A minibinder against the ribosomal processing cysteine protease Prp

The starting design was a 92-residue minibinder that laid two helices across a largely helical face of Prp, the ribosomal processing cysteine protease from Eubacteriales. All structures and binding effects described here were computed, not measured.

Target sequence: MKQSTHNLRIVFARREGRIYGFVVTGHAGYGEEGEDIVCSAVSSAVQLVCNTVTDFFNADADAAVGENRIELRLNSSDDPSEKLLEAFRDHMEYIQAKYPGVKVETREA

Starting binder: SKEADEIIIFSQLIQLYGKIKKLVEDNPEKKEEMKKLEKFIEKHFESHKKAHPEVYKKAGVTLEDVKKMSEKAFKKLIKKLKKKYGVDLGEQ

Backbone model:
């Protein structure tokens, strides 16, 4: 079992059975090659989801990107965005199952 | 392996796109919305291809193929990749 190089956490926020946002935190502590395919996967999926919600579905949402933190939050209900967020959570749970350094949680608000 | 991981990443991205297409297709104005979606998604996948150019060759698809793929075609591609690379790619 070599060193854990994955310390990514994705926390989905749920209220009354609907996902309304998520926060991705963590800094990739990857091996000497410096490349982390898992981090690339999460980043690509997050970008696709955020851009779709804000730029294509035009939902009333806030997205924030920091050095070790990416956040998306719906400020009001948007059905297609909520369904996409549910699918995104399913994909991140799949990633966690394959790459245990990625942690996925859902918190009830 | 790096090759298997690249296929896994690609698989997850195209499955997410497939979900987005389905959400748009449920819209009464889906024909015009689908054209807009294809243009919108092209930029995202161009960026991904720049970062991971060999995965498209390995999957046997172009950006145009990905952009226009039906849900049935996505499922067929996923089954093909699963068999060829011996990896569990999930099914949404």
């Amino acid at each position: 079992m070599k060193q854990s190089t994955h310390n990514l956490r994705i926390v989905f926020a749920r209220r009354e059975g609907r996902i309304y946002g998520f926060v991705v935190t963590g800094h990739a502590g990857y091996g000497e090659e410096g490349e982390d395919i898992v981090c690339s996967a999460v980043s690509s999926a997050v970008q696709l989801v955020c851009n779709t919600v804000t730029d294509f579905f035009n939902a009333d949402a806030d997205a924030a990107v920091g050095e070790n933190r990416i956040e998306l939050r719906l400020n009001s209900s948007d059905d297609p965005s909520e369904k996409l967020l549910e699918a995104f959570r399913d994909h991140m749970e799949y990633i966690q199952a394959k790459y245990p350094g990625v942690k996925v949680e859902t918190r009830e608000a | 392996s790096k090759e298997a991981d690249e296929i896994i990443i690609f698989s997850q991205l195209i499955q997410l796109y497939g979900k987005i297409k389905k959400l748009v297709e449920d819209n009464p104005e889906k024909k015009e919305e689908m054209k807009k979606l294809e243009k919108f998604i092209e930029k995202h996948f161009e960026s991904h291809k720049k970062a991971h150019p060999e995965v498209y060759k390995k999957a046997g698809v172009t950006l145009e193929d990905v952009k226009k793929m039906s849900e049935k075609a996505f499922k067929k591609l996923i089954k093909k990749l699963k068999k060829k690379y011996g990896v569990d790619l999930g099914e949404q």

The binder's first helix ran from target Ile37 and Tyr99, past Ala45 and His91, to Phe57 and Leu84. Its second helix covered target Leu48, Thr52 and Phe56, and its terminal loop reached target Tyr94. Each candidate carried substitutions in the binder and was compared with the parent sequence, the best design up to that point.

1. The candidate changed Leu13 to Ser, Gln15 to Glu and Lys36 to Ile. Leu13 had rested on target Ser44 and Ala45, Gln15 on His91, and Lys36 had grazed Phe56. If these substitutions were made, the prediction ran, binding would be severely compromised. No reliable pose emerged, possibly because serine gave up leucine's nonpolar surface.

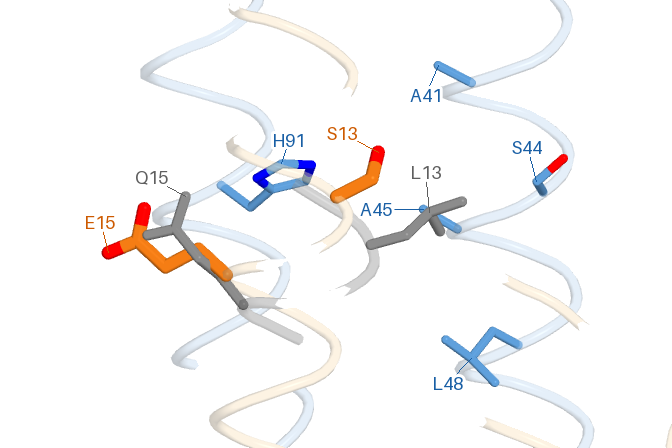
Leu13 to Ser and Gln15 to Glu near target Ser44, Ala45 and His91, with old side chains gray, new ones orange and target residues blue. Each close-up shows one of several predicted models, with close polar atoms joined by dashes; the text goes by what most predictions agree on, which may be fewer bonds.

2. Ile8 to Met, His44 to Gly and Gly90 to Met came together. Ile8 had touched target Tyr94 and Tyr99, His44 had met Ser44 and Leu48, and Gly90 had brushed Tyr94. Predicted affinity stood far below that of the parent sequence. The pose was uncertain; glycine may have both removed a contact and loosened the second helix.

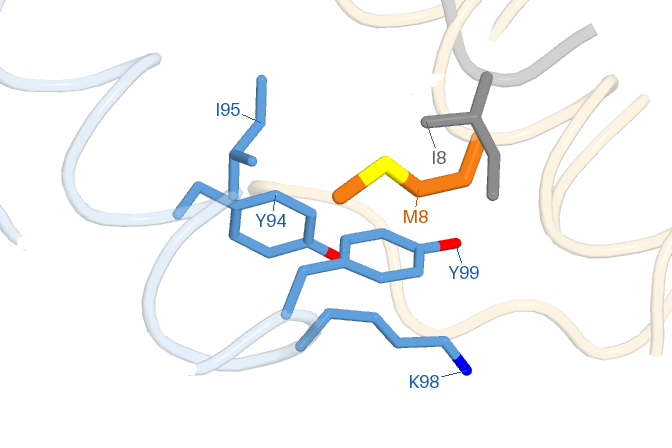
Ile8 to Met near target Tyr94 and Tyr99.

3. Ile9 to Met was paired with Leu16 to Asn. Ile9 had lain against target Ala41, and Leu16 among Ala45, Leu48, Val49, Phe88 and His91. The computed effect on binding was a large reduction. No dependable complex was found, plausibly because a polar amide is costly to bury in so hydrophobic a pocket.

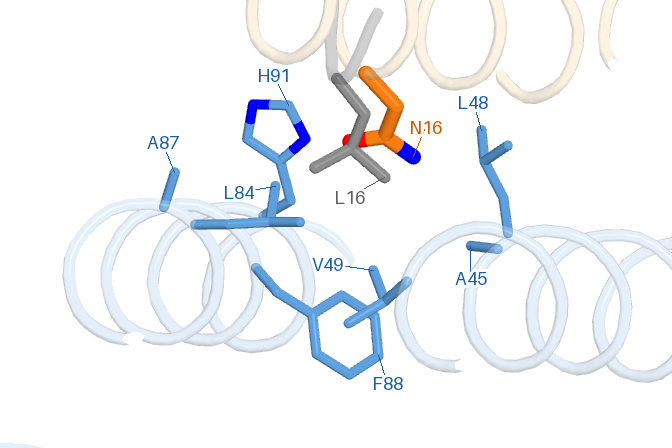
Leu16 to Asn among target Ala45, Leu48, Phe88 and His91.

4. The substitutions were Gln12 to Tyr, Asp88 to Glu and Gly90 to Ala. Gln12 had hydrogen-bonded to target His91 and leaned on Tyr94, which also made a backbone hydrogen bond with binder Asp88 and faint contact with Gly90. Modelling indicated greatly impaired binding. Tyr12 met both target rings without the hydrogen bond, and both loop positions lost steady contact. These losses probably outweighed new packing elsewhere on target Ile37, Phe57 and Tyr99.

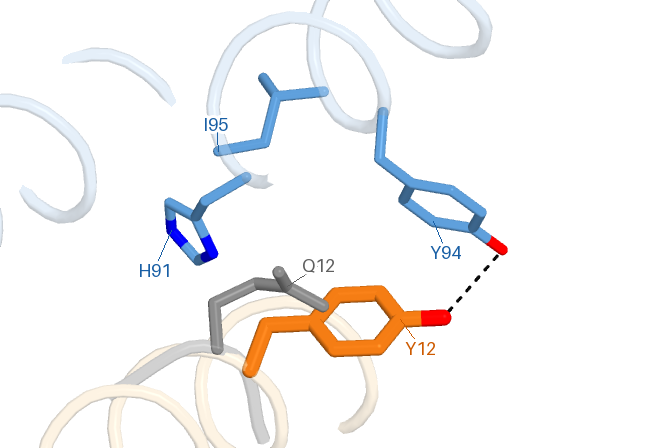
Gln12 to Tyr beside target His91, Tyr94 and Ile95.

5. This candidate changed Leu13 to Tyr, Gln15 to Phe and Phe40 to Leu. Leu13 had covered target Ser44 and Ala45, Gln15 had met His91, and Phe40 had spanned Asn51, Thr52 and Phe56. The binder was predicted to underperform the parent sequence by far. It could not be placed reliably; the new rings may have crowded the interface while leucine covered less than phenylalanine.

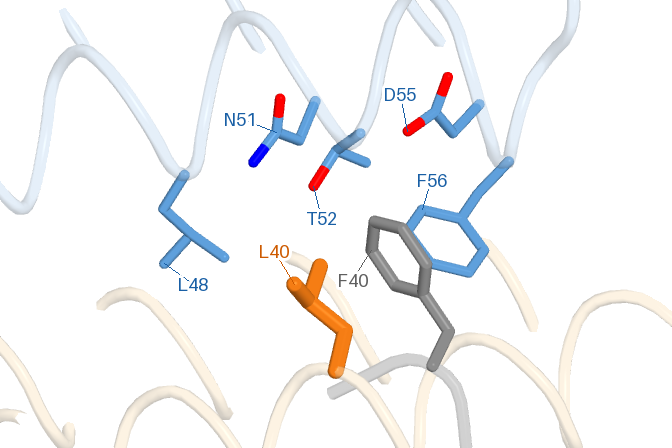
Phe40 to Leu near target Asn51, Thr52 and Phe56.

6. Gln15 to Glu, Leu23 to Phe and Phe40 to Met were combined. Leu23 had fitted among target Phe57, Lys83 and Leu84, with Gln15 on His91 and Phe40 around Thr52. With these substitutions, binding would be expected to suffer greatly. No pose was secure, so crowding by the ring at position 23 remained a conjecture.

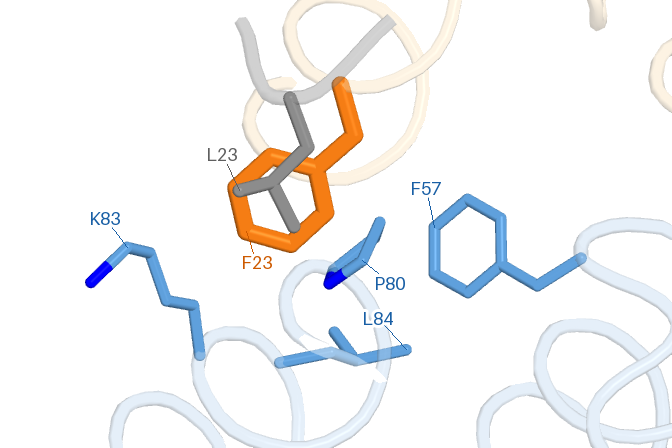
Leu23 to Phe among target Phe57, Lys83 and Leu84.

7. Phe40 to Val accompanied Leu89 to Tyr. Phe40 had lain across target Asn51, Thr52 and Phe56, whereas Leu89 had only skimmed Tyr94. Modelled affinity fell well below that of the parent sequence. No convincing pose remained, perhaps because valine, short and poorly suited to helices, could not replace the ring.

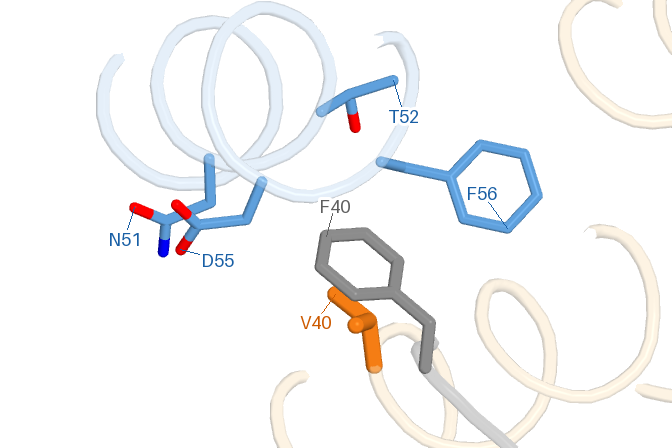
Phe40 to Val near target Asn51, Thr52 and Phe56, with the variant laid onto the earlier design's pose.

8. The candidate changed Ile8 to Trp, Leu16 to Tyr and His48 to Asn. Ile8 had adjoined target Tyr94 and Tyr99, Leu16 had filled the pocket by Phe88, and His48 had grazed Ser44. The predicted effect was a steep reduction in binding. The complex was poorly defined; tyrosine was plausibly too large and polar for the pocket.

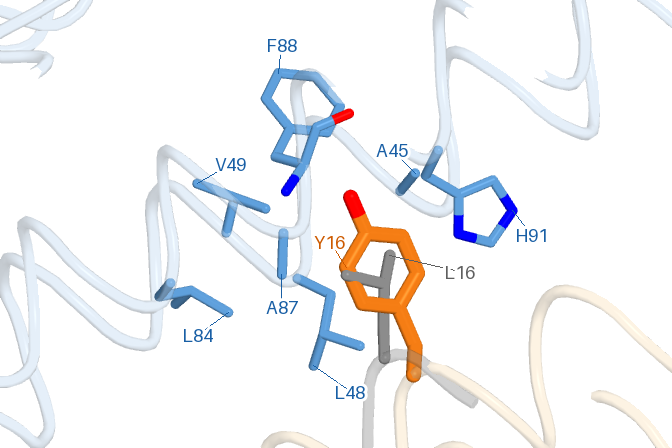
Leu16 to Tyr among target Ala45, Val49, Phe88 and His91.

9. Asp5 to Trp, Tyr17 to Trp and Leu89 to Asn were introduced. Asp5 had touched target Ile37 and hydrogen-bonded to Tyr99; the others had brushed Leu48 and Tyr94, respectively. The calculation returned severely impaired binding. It offered no trustworthy pose, though replacing a small hydrogen-bond acceptor with a bulky ring may have contributed.

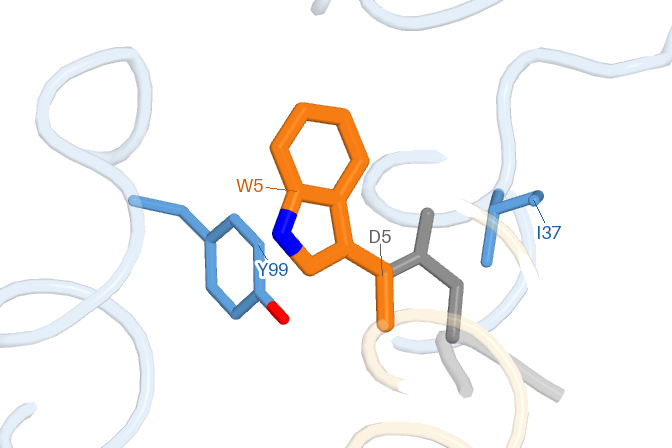
Asp5 to Trp beside target Ile37 and Tyr99.

10. The substitutions were Gln15 to Ser, Leu16 to Val and Lys36 to Asp. Gln15 had rested on target His91, Leu16 in the adjoining pocket, and Lys36 marginally on Phe56. In the model, the binder greatly underperformed the parent sequence. Val16 retained only target His91, which Ser15 scarcely reached, while Asp36 stayed marginal. An underfilled pocket was the likely cost, despite new contacts elsewhere with target Phe57 and Pro80.

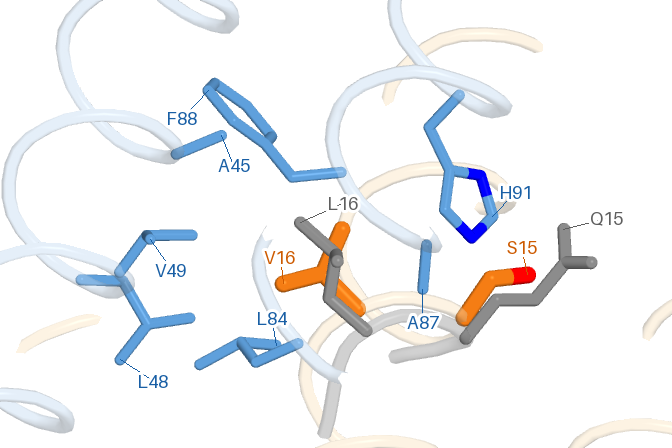
Leu16 to Val and Gln15 to Ser near target Ala45, Phe88 and His91.

11. Ile9 to His, Leu13 to Trp and Gln15 to Tyr altered the first helix. Ile9 had met target Ala41, Leu13 Ser44 and Ala45, and Gln15 His91. If they were made, predicted binding would be heavily compromised. No clear pose resulted, suggesting that the rings did not fit where the helices approached closely.

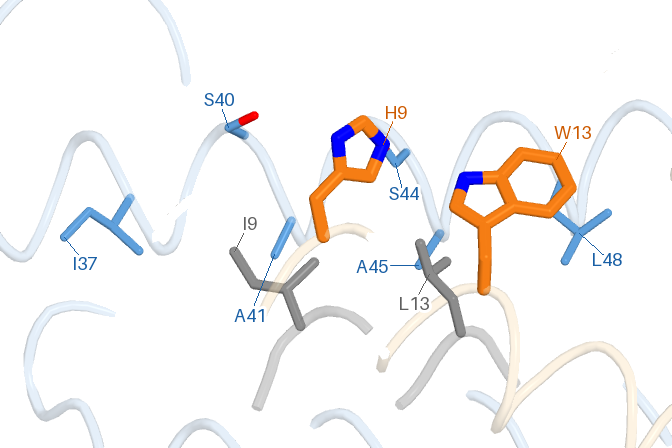
Ile9 to His and Leu13 to Trp near target Ala41, Ser44 and Ala45.

12. This candidate changed Ile8 to Tyr, Leu23 to Arg and Leu89 to Ile. Ile8 had contacted target Tyr94 and Tyr99, Leu23 had met Phe57, Lys83 and Leu84, and Leu89 had skimmed Tyr94. Computed affinity stood far below that of the parent sequence. Placement was unreliable; arginine may have been unwelcome among nonpolar groups and beside a lysine.

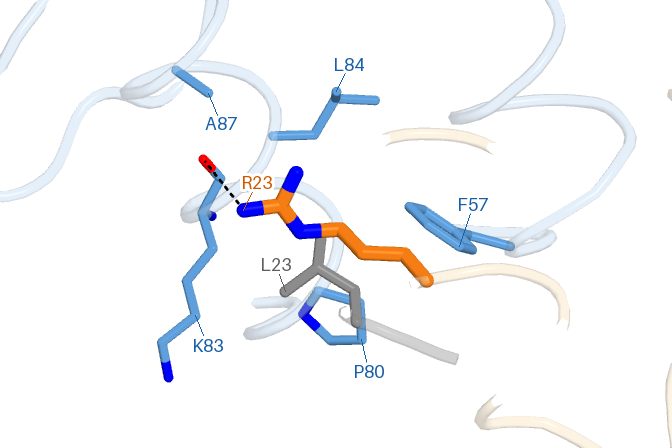
Leu23 to Arg near target Phe57, Lys83 and Leu84.

13. Ile8 to Asp, Leu16 to Ser and His44 to Val were made together. Ile8 had lain by target Tyr94 and Tyr99, Leu16 in the Phe88 pocket, and His44 on Ser44 and Leu48. The modelled effect was a large loss of binding. No settled pose appeared, and serine probably left the hydrophobic pocket unfilled.

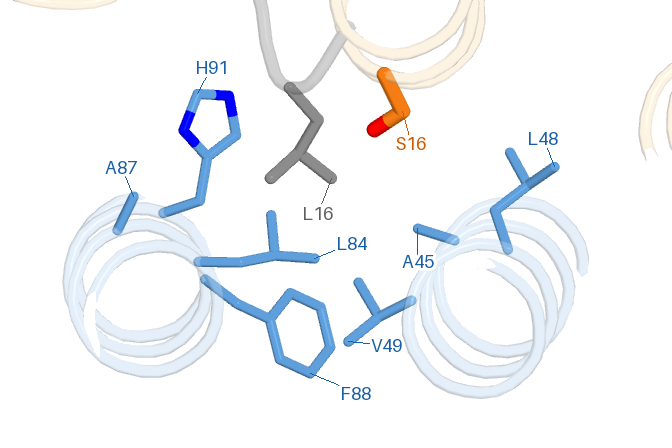
Leu16 to Ser among target Ala45, Leu48 and Phe88.

14. Glu6 to Arg was paired with Asp88 to Phe. Glu6 had grazed target Ile37, and Asp88 had made a backbone hydrogen bond to Tyr94. The prediction was for sharply impaired binding. With no dependable pose, contacts could not explain it. The starting design remained the parent sequence.

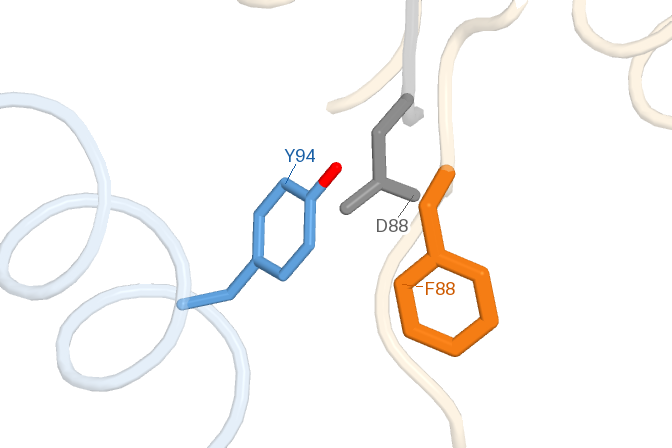
Asp88 to Phe beside target Tyr94.

15. The candidate changed Lys2 to Arg and Leu37 to Phe. Lys2 had lacked a steady partner, and Leu37 had rested on target Phe56. The binder was predicted to outperform the parent sequence, and both substitutions were carried forward. Phe37 stayed on target Phe56, possibly gaining from aromatic packing, while Arg2 showed no steady contact. Binder Ile9 shifted from target Ala41 toward Val38, Ile95 and Tyr99, so reseating may also have helped.

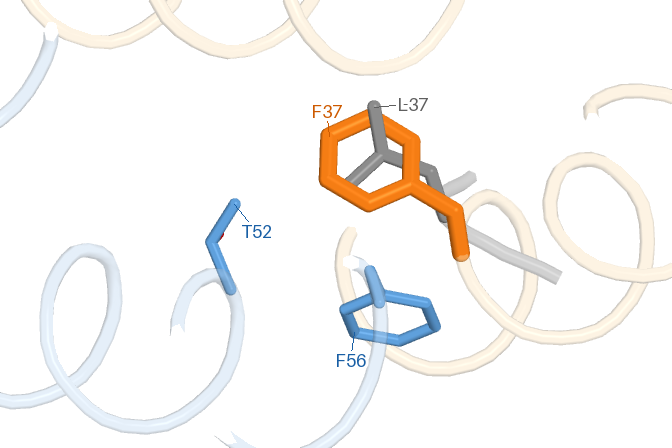
Leu37 to Phe near target Thr52 and Phe56, with the old binder laid onto the new pose.

16. Ile9 to Leu, Gln12 to Met and Leu23 to Ile were combined. Ile9 had touched target Ile37, Val38, Ile95 and Tyr99; Gln12 had hydrogen-bonded to His91 and met Tyr94 and Ile95; Leu23 had adjoined Phe57, Lys83 and Leu84. With these substitutions, binding would be expected to improve, and all three were kept. Leu9 exchanged target Ile95 for Ala41, and Ile23 exchanged Phe57 for Pro80. Met12 lost the hydrogen bond but lay along target Tyr94, Ile95 and Lys98. Together they probably improved the nonpolar fit with little added bulk.

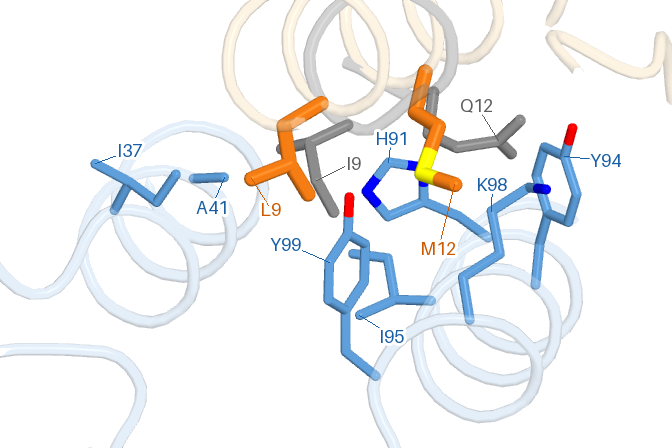
Ile9 to Leu and Gln12 to Met near target Ala41, Tyr94, Ile95 and Tyr99.

17. Arg2 to Glu accompanied Glu6 to Arg. In the current parent's model, both old residues had touched target Ile37, and Arg2 had hydrogen-bonded to the backbone of Glu35. Predicted affinity stood below that of the parent sequence, which was retained. Both new residues still reached target Ile37, but glutamate could not donate that hydrogen bond. Its loss, with that of a backbone bond from binder Gly90 to target Tyr94, may have explained the decline.

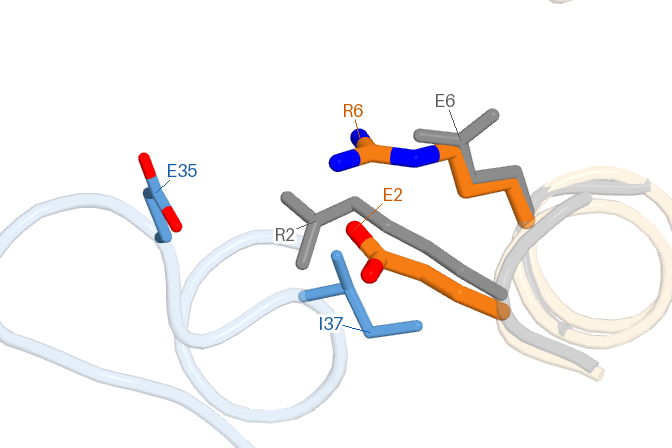
Arg2 to Glu and Glu6 to Arg beside target Glu35 and Ile37.

18. The substitutions were Glu6 to Leu, Ile41 to Val and Gly90 to Gln. Glu6 had lain on target Ile37, Ile41 had brushed Leu48, and Gly90 had made a backbone hydrogen bond to Tyr94. The computed effect was a reduction in binding, and the candidate was set aside. Leu6 kept its partner, but Val41 and Gln90 had none, and binder Phe40 moved from target Phe56 to Leu48. Looser attachment at the edges was a possible cause.

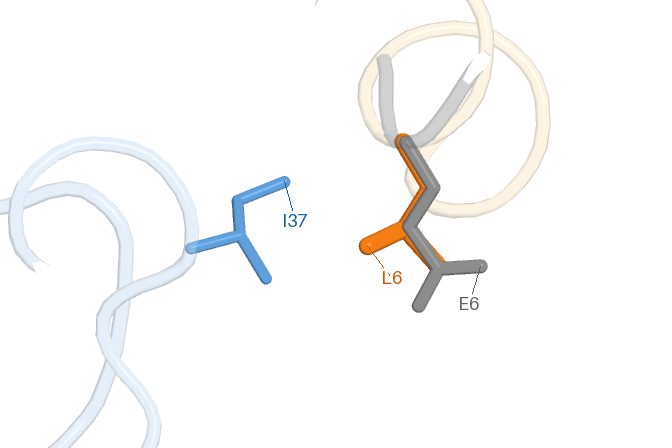
Glu6 to Leu beside target Ile37.

19. This candidate changed Ile8 to Arg, Lys30 to Leu and Gly90 to Pro. Ile8 had touched target Lys98 and Tyr99, Lys30 had met Phe57 and hydrogen-bonded to its backbone, and Gly90 had its backbone bond to Tyr94. Modelling indicated improved binding, and the substitutions were kept. Leu30 nestled among target Phe56, Phe57 and Pro80, Pro90 lay on Tyr94, and Arg8 hydrogen-bonded to Tyr99. These contacts together probably outweighed repulsion between Arg8 and target Lys98.

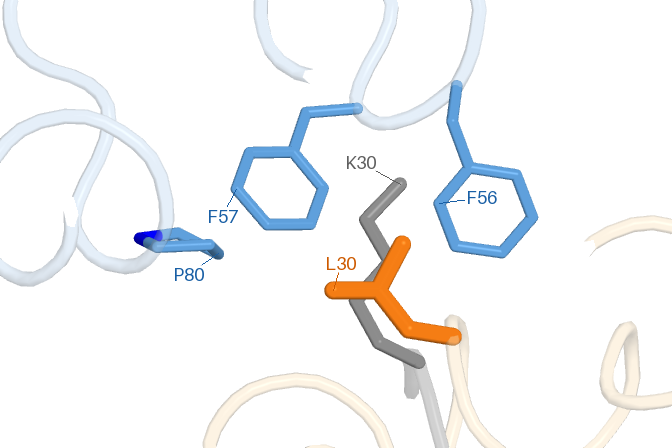
Lys30 to Leu among target Phe56, Phe57 and Pro80.

Candidate 19 was the best design overall, with a confidently modelled interface and predicted binding far better than that of the starting design. It carried Lys2 to Arg, Ile8 to Arg, Ile9 to Leu, Gln12 to Met, Leu23 to Ile, Lys30 to Leu, Leu37 to Phe and Gly90 to Pro.

Final binder: SREADEIRLFSMLIQLYGKIKKIVEDNPELKEEMKKFEKFIEKHFESHKKAHPEVYKKAGVTLEDVKKMSEKAFKKLIKKLKKKYGVDLPEQ

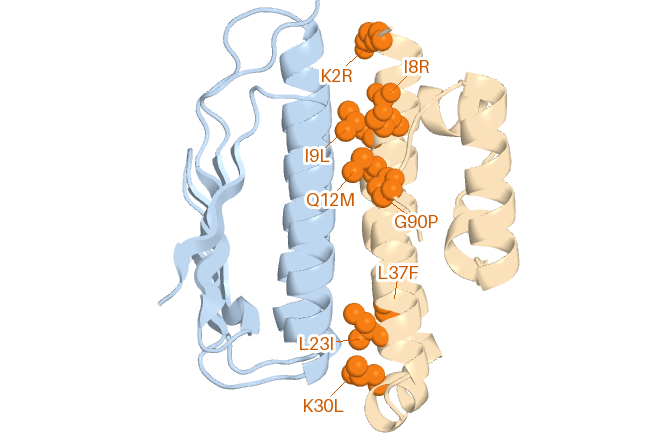
The whole final complex, with the target pale blue, the binder pale orange and side chains that differ from the start as orange spheres.

Because no substitution was tested alone, the preferences at individual positions were inferences. The predictions favored a stripe of medium-sized nonpolar side chains along the binder's first helix: Leu9 by target Val38 and Ala41, Met12 by Tyr94 and Ile95, Leu13 over Ser44 and Ala45, Leu16 in the Phe88 pocket, and Ile20 and Ile23 around Leu84. On the second helix they favored Leu30 and Phe37 against target Phe56, with Phe40 retained over Asn51 and Thr52 and His44 over Leu48. Polar groups suited the edges, where binder Asp5 and Arg8 hydrogen-bonded to target Tyr99, and binder Asp88 paired with target Lys98 as Pro90 lay against Tyr94.

The predictions disfavored candidates that shortened Leu16 or made it polar or aromatic, put serine or a large ring at position 13, put phenylalanine or arginine at 23, removed the ring at 40, or drew the terminal loop away from target Tyr94. What they favored was a hydrophobic center kept close to its original size, with additional packing around its rim.